# Mutating an antibody Fv against ribosomal protein mL53

The target is large ribosomal subunit protein mL53 from Dictyosteliales, possibly a single domain of it: MSVNILATLQSLTFRFCTLGTNTKSLRSVIPLATNKRVVDNAPQCQVKYEFLQDPKEEPIIIVKYSDGQEQSIKTKNLHLDGIVDIIQSTKQAIRVEEIKKMHSPETTLQEILQPVTKKKDTGAKANKK

The starting Fv, with heavy (H:) and light (L:) chains each numbered sequentially: VH: DVQLKQSGPGLVQPSQSLSITCTVSGFSLSSYSVHWVRQSPGKGLEWLGVINPLELKLYNAAFISRLTISKDNSKSQVFFKMNSLQANDTGIYYCGRGVLGLSIEYWGQGTSVTVSS VL: DIQMTQTTSSLSASLGDRVTISCRASQDIDDELNWYQQKPDGTVKLLIYYTSYLASGVPSRFSGSGSGTDYSLTISNLEQEDIATYFCQQTYNLPFTFGGGTKLEIK

Predicted structure:
Amino acid sequence: MSVNILATLQSLTFRFCTLGTNTKSLRSVIPLATNKRVVDNAPQCQVKYEFLQDPKEEPIIIVKYSDGQEQSIKTKNLHLDGIVDIIQSTKQAIRVEEIKKMHSPETTLQEILQPVTKKKDTGAKANKK
Amino acid sequence: DVQLKQSGPGLVQPSQSLSITCTVSGFSLSSYSVHWVRQSPGKGLEWLGVINPLELKLYNAAFISRLTISKDNSKSQVFFKMNSLQANDTGIYYCGRGVLGLSIEYWGQGTSVTVSS
Amino acid sequence: DIQMTQTTSSLSASLGDRVTISCRASQDIDDELNWYQQKPDGTVKLLIYYTSYLASGVPSRFSGSGSGTDYSLTISNLEQEDIATYFCQQTYNLPFTFGGGTKLEIK
Repeated sequence: MSVNILATLQSLTFRFCTLGTNTKSLRSVIPLATNKRVVDNAPQCQVKYEFLQDPKEEPIIIVKYSDGQEQSIKTKNLHLDGIVDIIQSTKQAIRVEEIKKMHSPETTLQEILQPVTKKKDTGAKANKK
Repeated sequence: DVQLKQSGPGLVQPSQSLSITCTVSGFSLSSYSVHWVRQSPGKGLEWLGVINPLELKLYNAAFISRLTISKDNSKSQVFFKMNSLQANDTGIYYCGRGVLGLSIEYWGQGTSVTVSS
Repeated sequence: DIQMTQTTSSLSASLGDRVTISCRASQDIDDELNWYQQKPDGTVKLLIYYTSYLASGVPSRFSGSGSGTDYSLTISNLEQEDIATYFCQQTYNLPFTFGGGTKLEIK
């Protein structure tokens, strides 16, 4: 497995009970986060484990992104692909907001007067990041 | 078996809206992302957007002002709506199921869209 | 936007040949590169994700390699069913852009 899941993350925490029966999806992510090439290419990312005592507690992946946002991903009803897609798409949303800040310090008065009225089809549904 | 079946009109007048429904089977929309891509003679393949399992939506900035992606998990349907179509929006529109690295593993059959004057 | 360039737009080869299709990105994309096959009837499938990993059900005669800005798809032992157009795609930054495609024909 070589998807670079740790890239740009501040931390990735696996919180689960080792005796839990619904931990298969969470456990499938661990090899992606512990692969030597992935770890070596993301030395700033902390990979953490929080072991729960109650096997009935939901397994959760806690992601801290580059901008400090935290996301708790309940994994029992997800597949590996979905978990990776959630993380990677959230990174992309954060990247979009960073690019907007870099390209908008000189927003003109005309643009300021119009921003709300130009967001008809995408404002609520675009999931601003 | 994983399938994505697309419906929607094939002929659209300029400035009108395009709506495509992607009905999926063999997987849950709560577990997988769905992407939209179009193919046109002048611009080739263009990625348009994605909706992830938690309903986070990412759009190609060139389309964000006129494109809306949504879904209904209980109906296994993903909805694509694009407003203000022009002649250069003519092409084949695809939905597809996301996989590791935001790649598109299974593609729908495509919806051929012609914008005529 | 990251530009993806496939300089060879069409390619002819014989059955059994080894074929290599190139893709170049306008910037480093950290191996976030996919390959797709589009058959003449328009059907599309994923061949390779993250530079070198085969998608489910893809024959082992397909392989991918590269890093940084330069990537390639190799088809060993070309078969009749490999007649298709091949596209690369980067997923490093939005929008997730595609190459222009390489049409493969059998002599």

All structures and binding effects here are predicted from modelled interfaces, and none is measured.

Step 1. The starting Fv, our first parent, receives H:p.Ser31Gln and L:p.Asp31Tyr. H:Ser31 in CDR-H1 hydrogen-bonds to the backbone of target Asn77, while L:Asp31 in CDR-L1 only grazes target Arg37. The model predicts improved binding, and the pair becomes the parent. H:Gln31 keeps the hydrogen bond, lies against target Asn77 and Leu78, and adds a backbone-to-backbone bond with target Gly82. L:Tyr31 just brushes target Met1. The longer glutamine plausibly covers more of the target loop, though the two mutations cannot be credited separately.

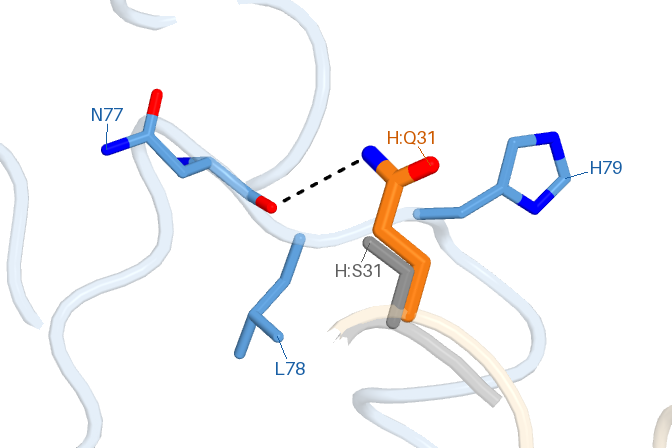
H:p.Ser31Gln near target Asn77, Leu78 and His79, with the old side chain gray, the new one orange and target residues blue. Throughout, dashed lines are the polar contacts of just the one model drawn; only those that persist from model to model count as bonds in the text.

Step 2. L:p.Tyr53Asn changes a CDR-L2 tyrosine that rests on target Met1 and Ser2 and hydrogen-bonds to the backbone of both. Scoring suggests better binding, so this mutant is the new parent. L:Asn53 retains only the bond to the Met1 backbone. A compact amide may suit the target's N-terminus better than a bulky ring, but the contacts alone do not explain the gain.

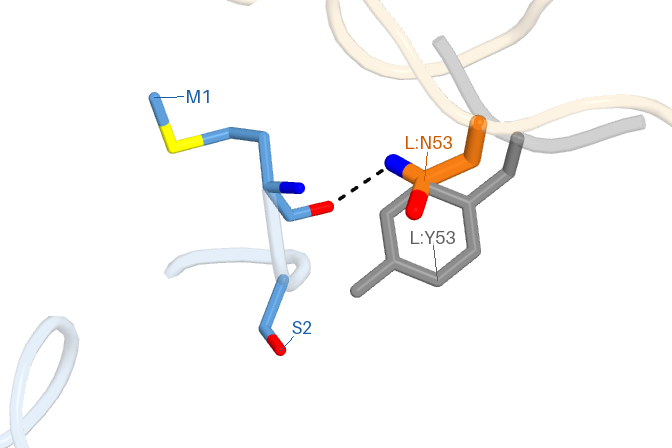
L:p.Tyr53Asn beside target Met1 and Ser2.

Step 3. H:p.Gly101Ile is paired with L:p.Thr91Asn. H:Gly101 in CDR-H3 lightly touches target Val3, Val84 and Asp85, and L:Thr91 in CDR-L3 skims target Gln92. In the model, this mutant looks like a step backward, and the parent stays. H:Ile101 meets target Val3 and L:Asn91 makes a backbone hydrogen bond to target Gln92, but H:Leu58 loses its contact with that glutamine. A branched side chain may strain a loop that relies on glycine's flexibility, although either mutation could be responsible.

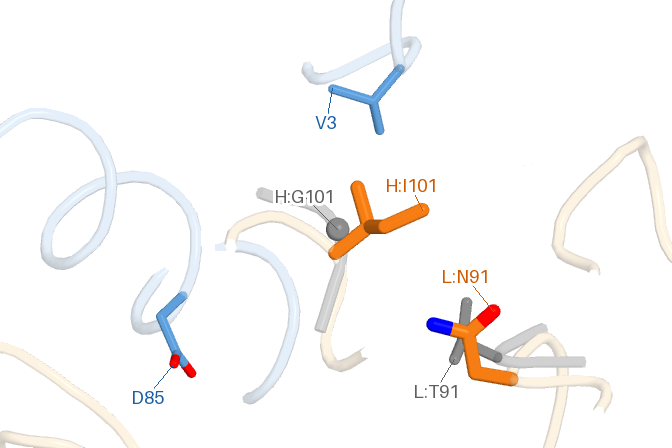
H:p.Gly101Ile and L:p.Thr91Asn, with target Val3 and Asp85.

Step 4. The mutations are H:p.Glu105Gly and L:p.Ser52Asp. H:Glu105 in CDR-H3 has no lasting contact with the target, and L:Ser52 in CDR-L2 grazes target Met1. The predicted call is enhanced binding, and both are carried forward. L:Asp52 hydrogen-bonds to the Met1 backbone. H:Gly105 remains out of contact, yet in the same loop H:Leu100 now reaches target Val3 and the H:Gly101 backbone bonds to target Asp85. The gain could come from the light-chain bond or from CDR-H3 settling differently.

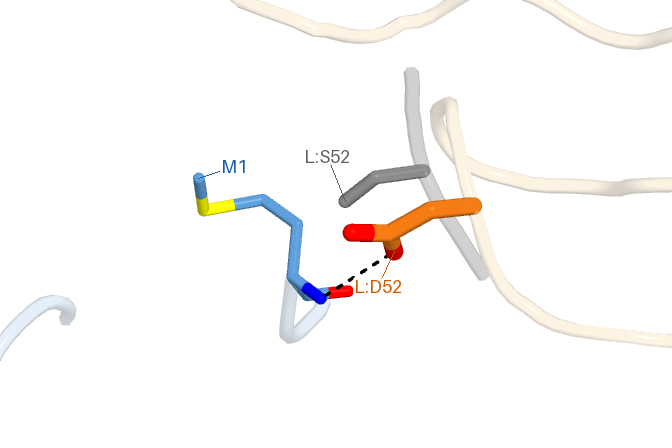
L:p.Ser52Asp next to target Met1.

Step 5. H:p.Ser33Lys comes with H:p.Leu58Tyr. H:Ser33 in CDR-H1 sits at the edge of target Asp85, while H:Leu58 in CDR-H2 lies across Ser89, Gln92 and Ala93 of the same target helix. This pair is expected to bind far more loosely than the parent and is dropped. The model cannot place the mutant reliably, so there are no new contacts to interpret. Lysine could in principle pair with aspartate, but both replacements are larger and may crowd the helix.

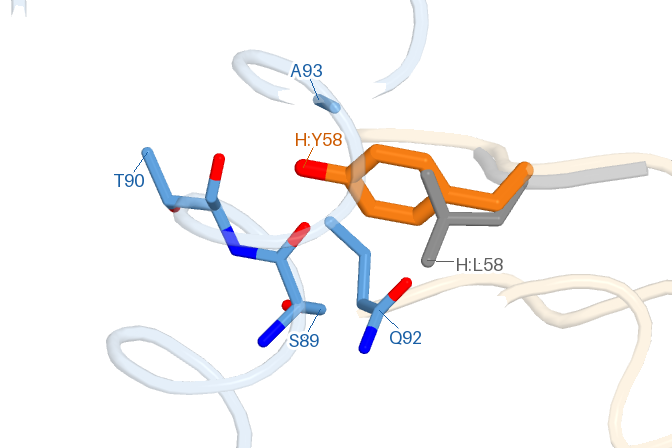
H:p.Leu58Tyr laid onto the parent's pose, with target Ser89, Thr90, Gln92 and Ala93.

Step 6. L:p.Tyr50Val and L:p.Tyr92Arg replace two tyrosines. L:Tyr50 in CDR-L2 covers target Met1, Ser2 and Val3 and bonds to the backbone of target Asn4. L:Tyr92 in CDR-L3 uses its backbone to bond to target Gln92. Model output shows essentially unaltered binding, and the parent is kept. L:Val50 touches only Met1, and the two CDR-H3 contacts gained in step 4 disappear. L:Arg92 preserves the bond to Gln92, as suits an interaction that needs no particular side chain. The contacts do not reveal why the losses cost so little.

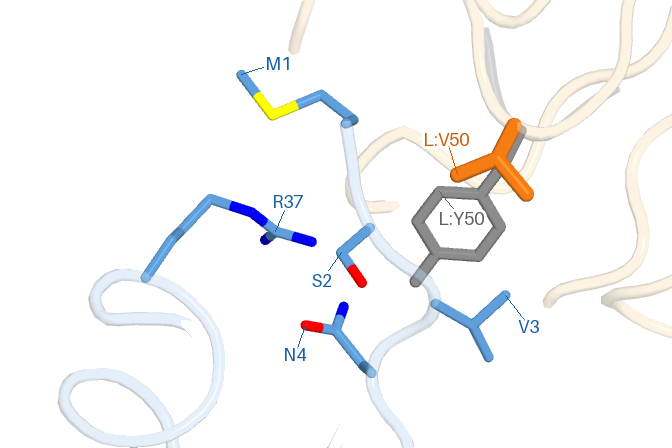
L:p.Tyr50Val with target Met1, Ser2, Val3, Asn4 and Arg37.

Step 7. H:p.Leu58Phe is combined with L:p.Asp52Gly. The leucine contacts target Ser89, Gln92 and Ala93, and the aspartate bonds to the backbone of target Met1. Scoring suggests much poorer binding, so neither is retained. The pose shifts, with H:Phe58 touching target Thr90 in place of Gln92 and L:Gly52 out of steady contact. H:Ser33 and H:His35 gain hydrogen bonds to target Asp85, but H:Asn52 loses its bond to target Ser89 and H:Pro53 leaves target Gly82. The ring may unseat CDR-H2, though the glycine could also contribute.

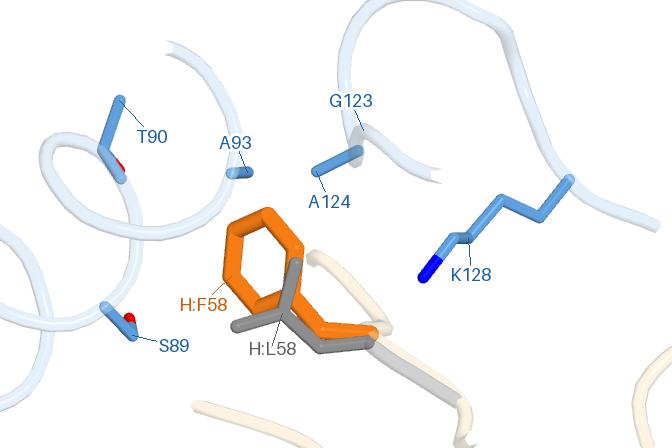
H:p.Leu58Phe, with the parent laid onto the new pose and target Ser89, Thr90, Ala93, Gly123, Ala124 and Lys128 drawn.

Step 8. L:p.Asn93Glu alters a CDR-L3 asparagine that leans on target Arg95 and hydrogen-bonds to it. The prediction looks like a wash, and the parent stands. L:Glu93 only skims target Gln92 and Arg95, and L:Leu94 loses a backbone bond to Gln92. No salt bridge forms, so opposite charges alone do not guarantee a pairing. General attraction to the arginine may offset the lost bonds.

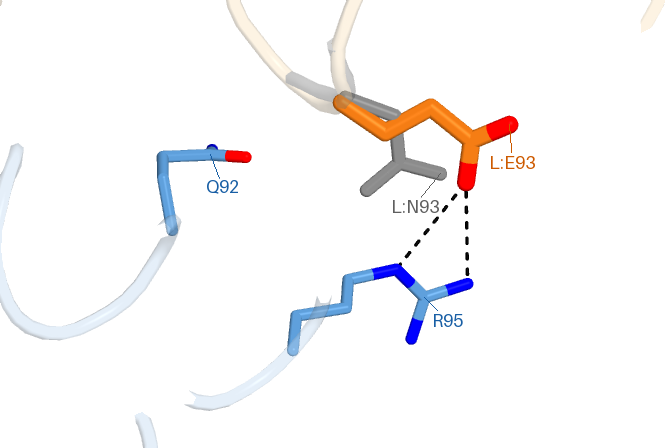
L:p.Asn93Glu near target Gln92 and Arg95.

Step 9. H:p.Leu58Phe returns, now with H:p.Leu102Val. H:Leu58 spans target Ser89, Gln92 and Ala93. H:Leu102 in CDR-H3 lies along target Asp85, Gln88 and Ser89, with a backbone bond to Asp85. The predicted call is sharply reduced binding, leaving the parent in place. H:Val102 loses that bond and the Ser89 contact. H:Phe58 again trades Gln92 for Thr90, and H:Asn52 and H:Pro53 lose the same contacts as in step 7. This repetition with a different partner points toward phenylalanine as a poor fit, although it is never tested alone.

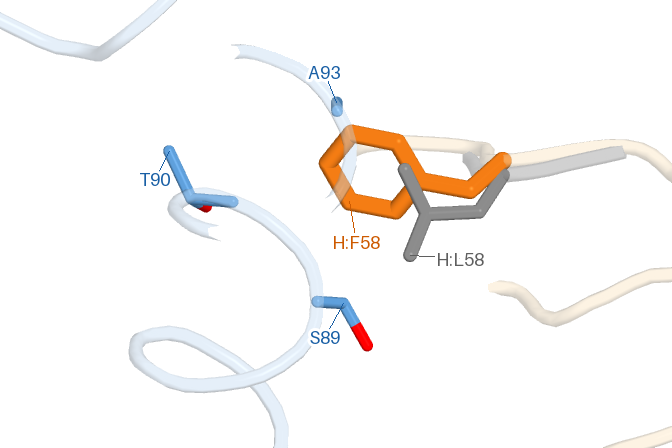
H:p.Leu58Phe, with the parent laid onto the new pose beside target Ser89, Thr90 and Ala93.

Step 10. H:p.Gly98Asp and L:p.Asn93Asp introduce two acids. H:Gly98 in CDR-H3 is just within reach of target Asp85, and L:Asn93 bonds to target Arg95. The mutant is expected to bind far more weakly and is set aside. L:Asp93 forms a salt bridge with Arg95 and touches target Thr122, but H:Asp98 presses against the like-charged Asp85. The pose shifts and H:Gly101 loses its bond to Asp85. Since an acid at L:93 is tolerated in step 8, crowding and repulsion at H:98 are the likelier cause.

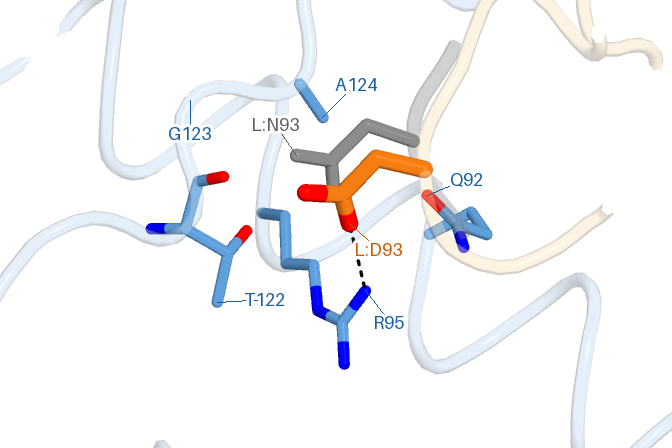
L:p.Asn93Asp with target Gln92, Arg95, Thr122, Gly123 and Ala124.

Step 11. L:p.Asp52Ser restores the original residue where aspartate bonds to the backbone of target Met1. Model output indicates about the same binding, and the parent keeps its aspartate. L:Ser52 makes the same bond, so the charge appears unnecessary. This suggests that the gain in step 4 owes more to H:p.Glu105Gly, perhaps acting indirectly through the shape of CDR-H3.

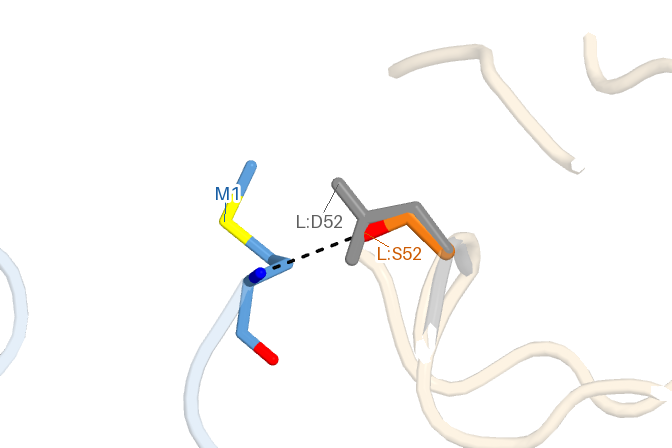
L:p.Asp52Ser beside target Met1, with the parent laid onto the new pose.

Step 12. L:p.Tyr92Met accompanies L:p.Leu94Ala. Both original residues make backbone hydrogen bonds to target Gln92, and the leucine also rests against it. Scoring suggests unchanged binding, so the parent remains. Both bonds survive, and the L:Ala94 backbone adds one to target Arg95. Elsewhere, L:Asp30 forms a salt bridge with target Arg37, while H:Leu58 slips off target Ser89. These CDR-L3 positions seem to work mainly through their backbone, which would explain their tolerance.

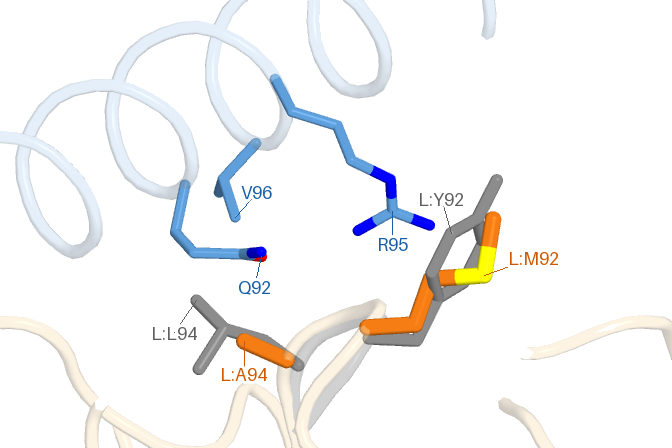
L:p.Leu94Ala and L:p.Tyr92Met, with target Gln92, Arg95 and Val96.

Step 13. H:p.Tyr32Arg replaces a CDR-H1 ring that lies against target His79 and Asp81. The modelled effect is a draw, and the mutation is not adopted. H:Arg32 keeps touching His79, hydrogen-bonds to it and forms a salt bridge with Asp81, while H:Gln31 loses its close fit against target Asn77. Charged groups must shed water to pair, and that cost, together with the lost contact, may cancel the benefit.

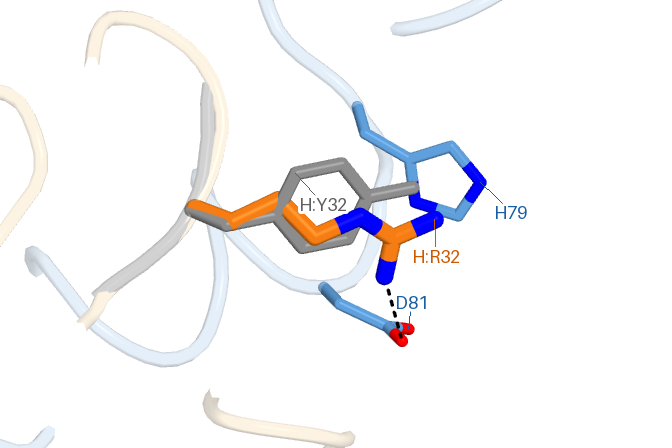
H:p.Tyr32Arg with target His79 and Asp81.

Step 14. H:p.Leu58Val is tested with H:p.Gly98Ser. The leucine covers target Ser89, Gln92 and Ala93, and the glycine grazes target Asp85. The predicted call is reduced binding, and the parent is retained. H:Val58 reaches only Ala93. H:Ser98 gains a hydrogen bond to Asp85, but H:Pro53 leaves target Gly82 and H:Leu56 leaves Ser89. Valine may be too short where the aromatics are too bulky, or even a small side chain at H:98 may disturb the fit.

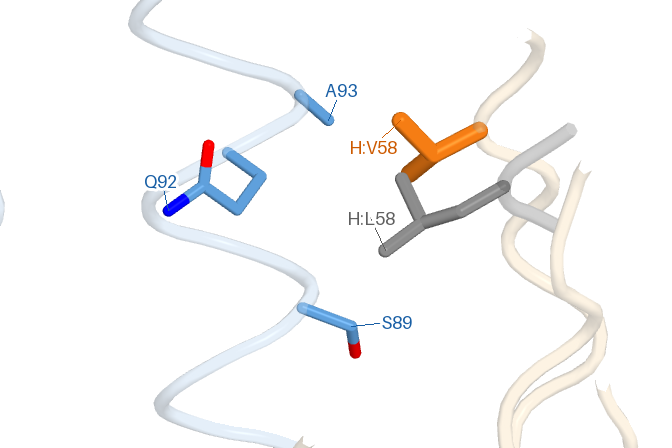
H:p.Leu58Val with target Ser89, Gln92 and Ala93.

The best design is the parent from step 4, carrying H:p.Ser31Gln, H:p.Glu105Gly, L:p.Asp31Tyr, L:p.Ser52Asp and L:p.Tyr53Asn. Its interface is confidently modelled, and it is predicted to bind far better than the starting Fv.

Its sequences are: VH: DVQLKQSGPGLVQPSQSLSITCTVSGFSLSQYSVHWVRQSPGKGLEWLGVINPLELKLYNAAFISRLTISKDNSKSQVFFKMNSLQANDTGIYYCGRGVLGLSIGYWGQGTSVTVSS VL: DIQMTQTTSSLSASLGDRVTISCRASQDIDYELNWYQQKPDGTVKLLIYYTDNLASGVPSRFSGSGSGTDYSLTISNLEQEDIATYFCQQTYNLPFTFGGGTKLEIK

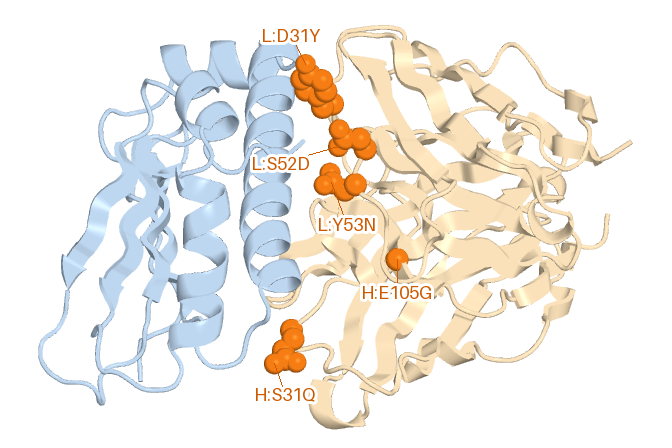
The whole final complex, with the target pale blue, the binder pale orange and side chains that differ from the start as orange spheres.

The predictions favor a binder that lays aliphatic side chains along the target helix from Leu80 to Ala93. H:Pro53 and the leucines at H:54, H:56, H:58, H:100 and H:102 provide this surface, supported by H:Asn52 bonding to target Ser89 and the CDR-H3 backbone bonding to target Asp85. Around this core, they favor glutamine at H:31 against target Asn77, small polar residues at L:52 and L:53 for the backbone of target Met1, and glycine at H:105. There is more freedom at H:32, where tyrosine and arginine fare alike, and at L:92 to L:94, facing target Gln92 and Arg95.

The predictions disfavor replacing H:Leu58 with either an aromatic or valine, and adding side chains at H:Gly98 or H:Gly101, above all an acid beside target Asp85. These cautions all rest on paired mutations. A new hydrogen bond or salt bridge is not enough by itself to improve predicted binding, and preserving the fit along the helix appears to matter more.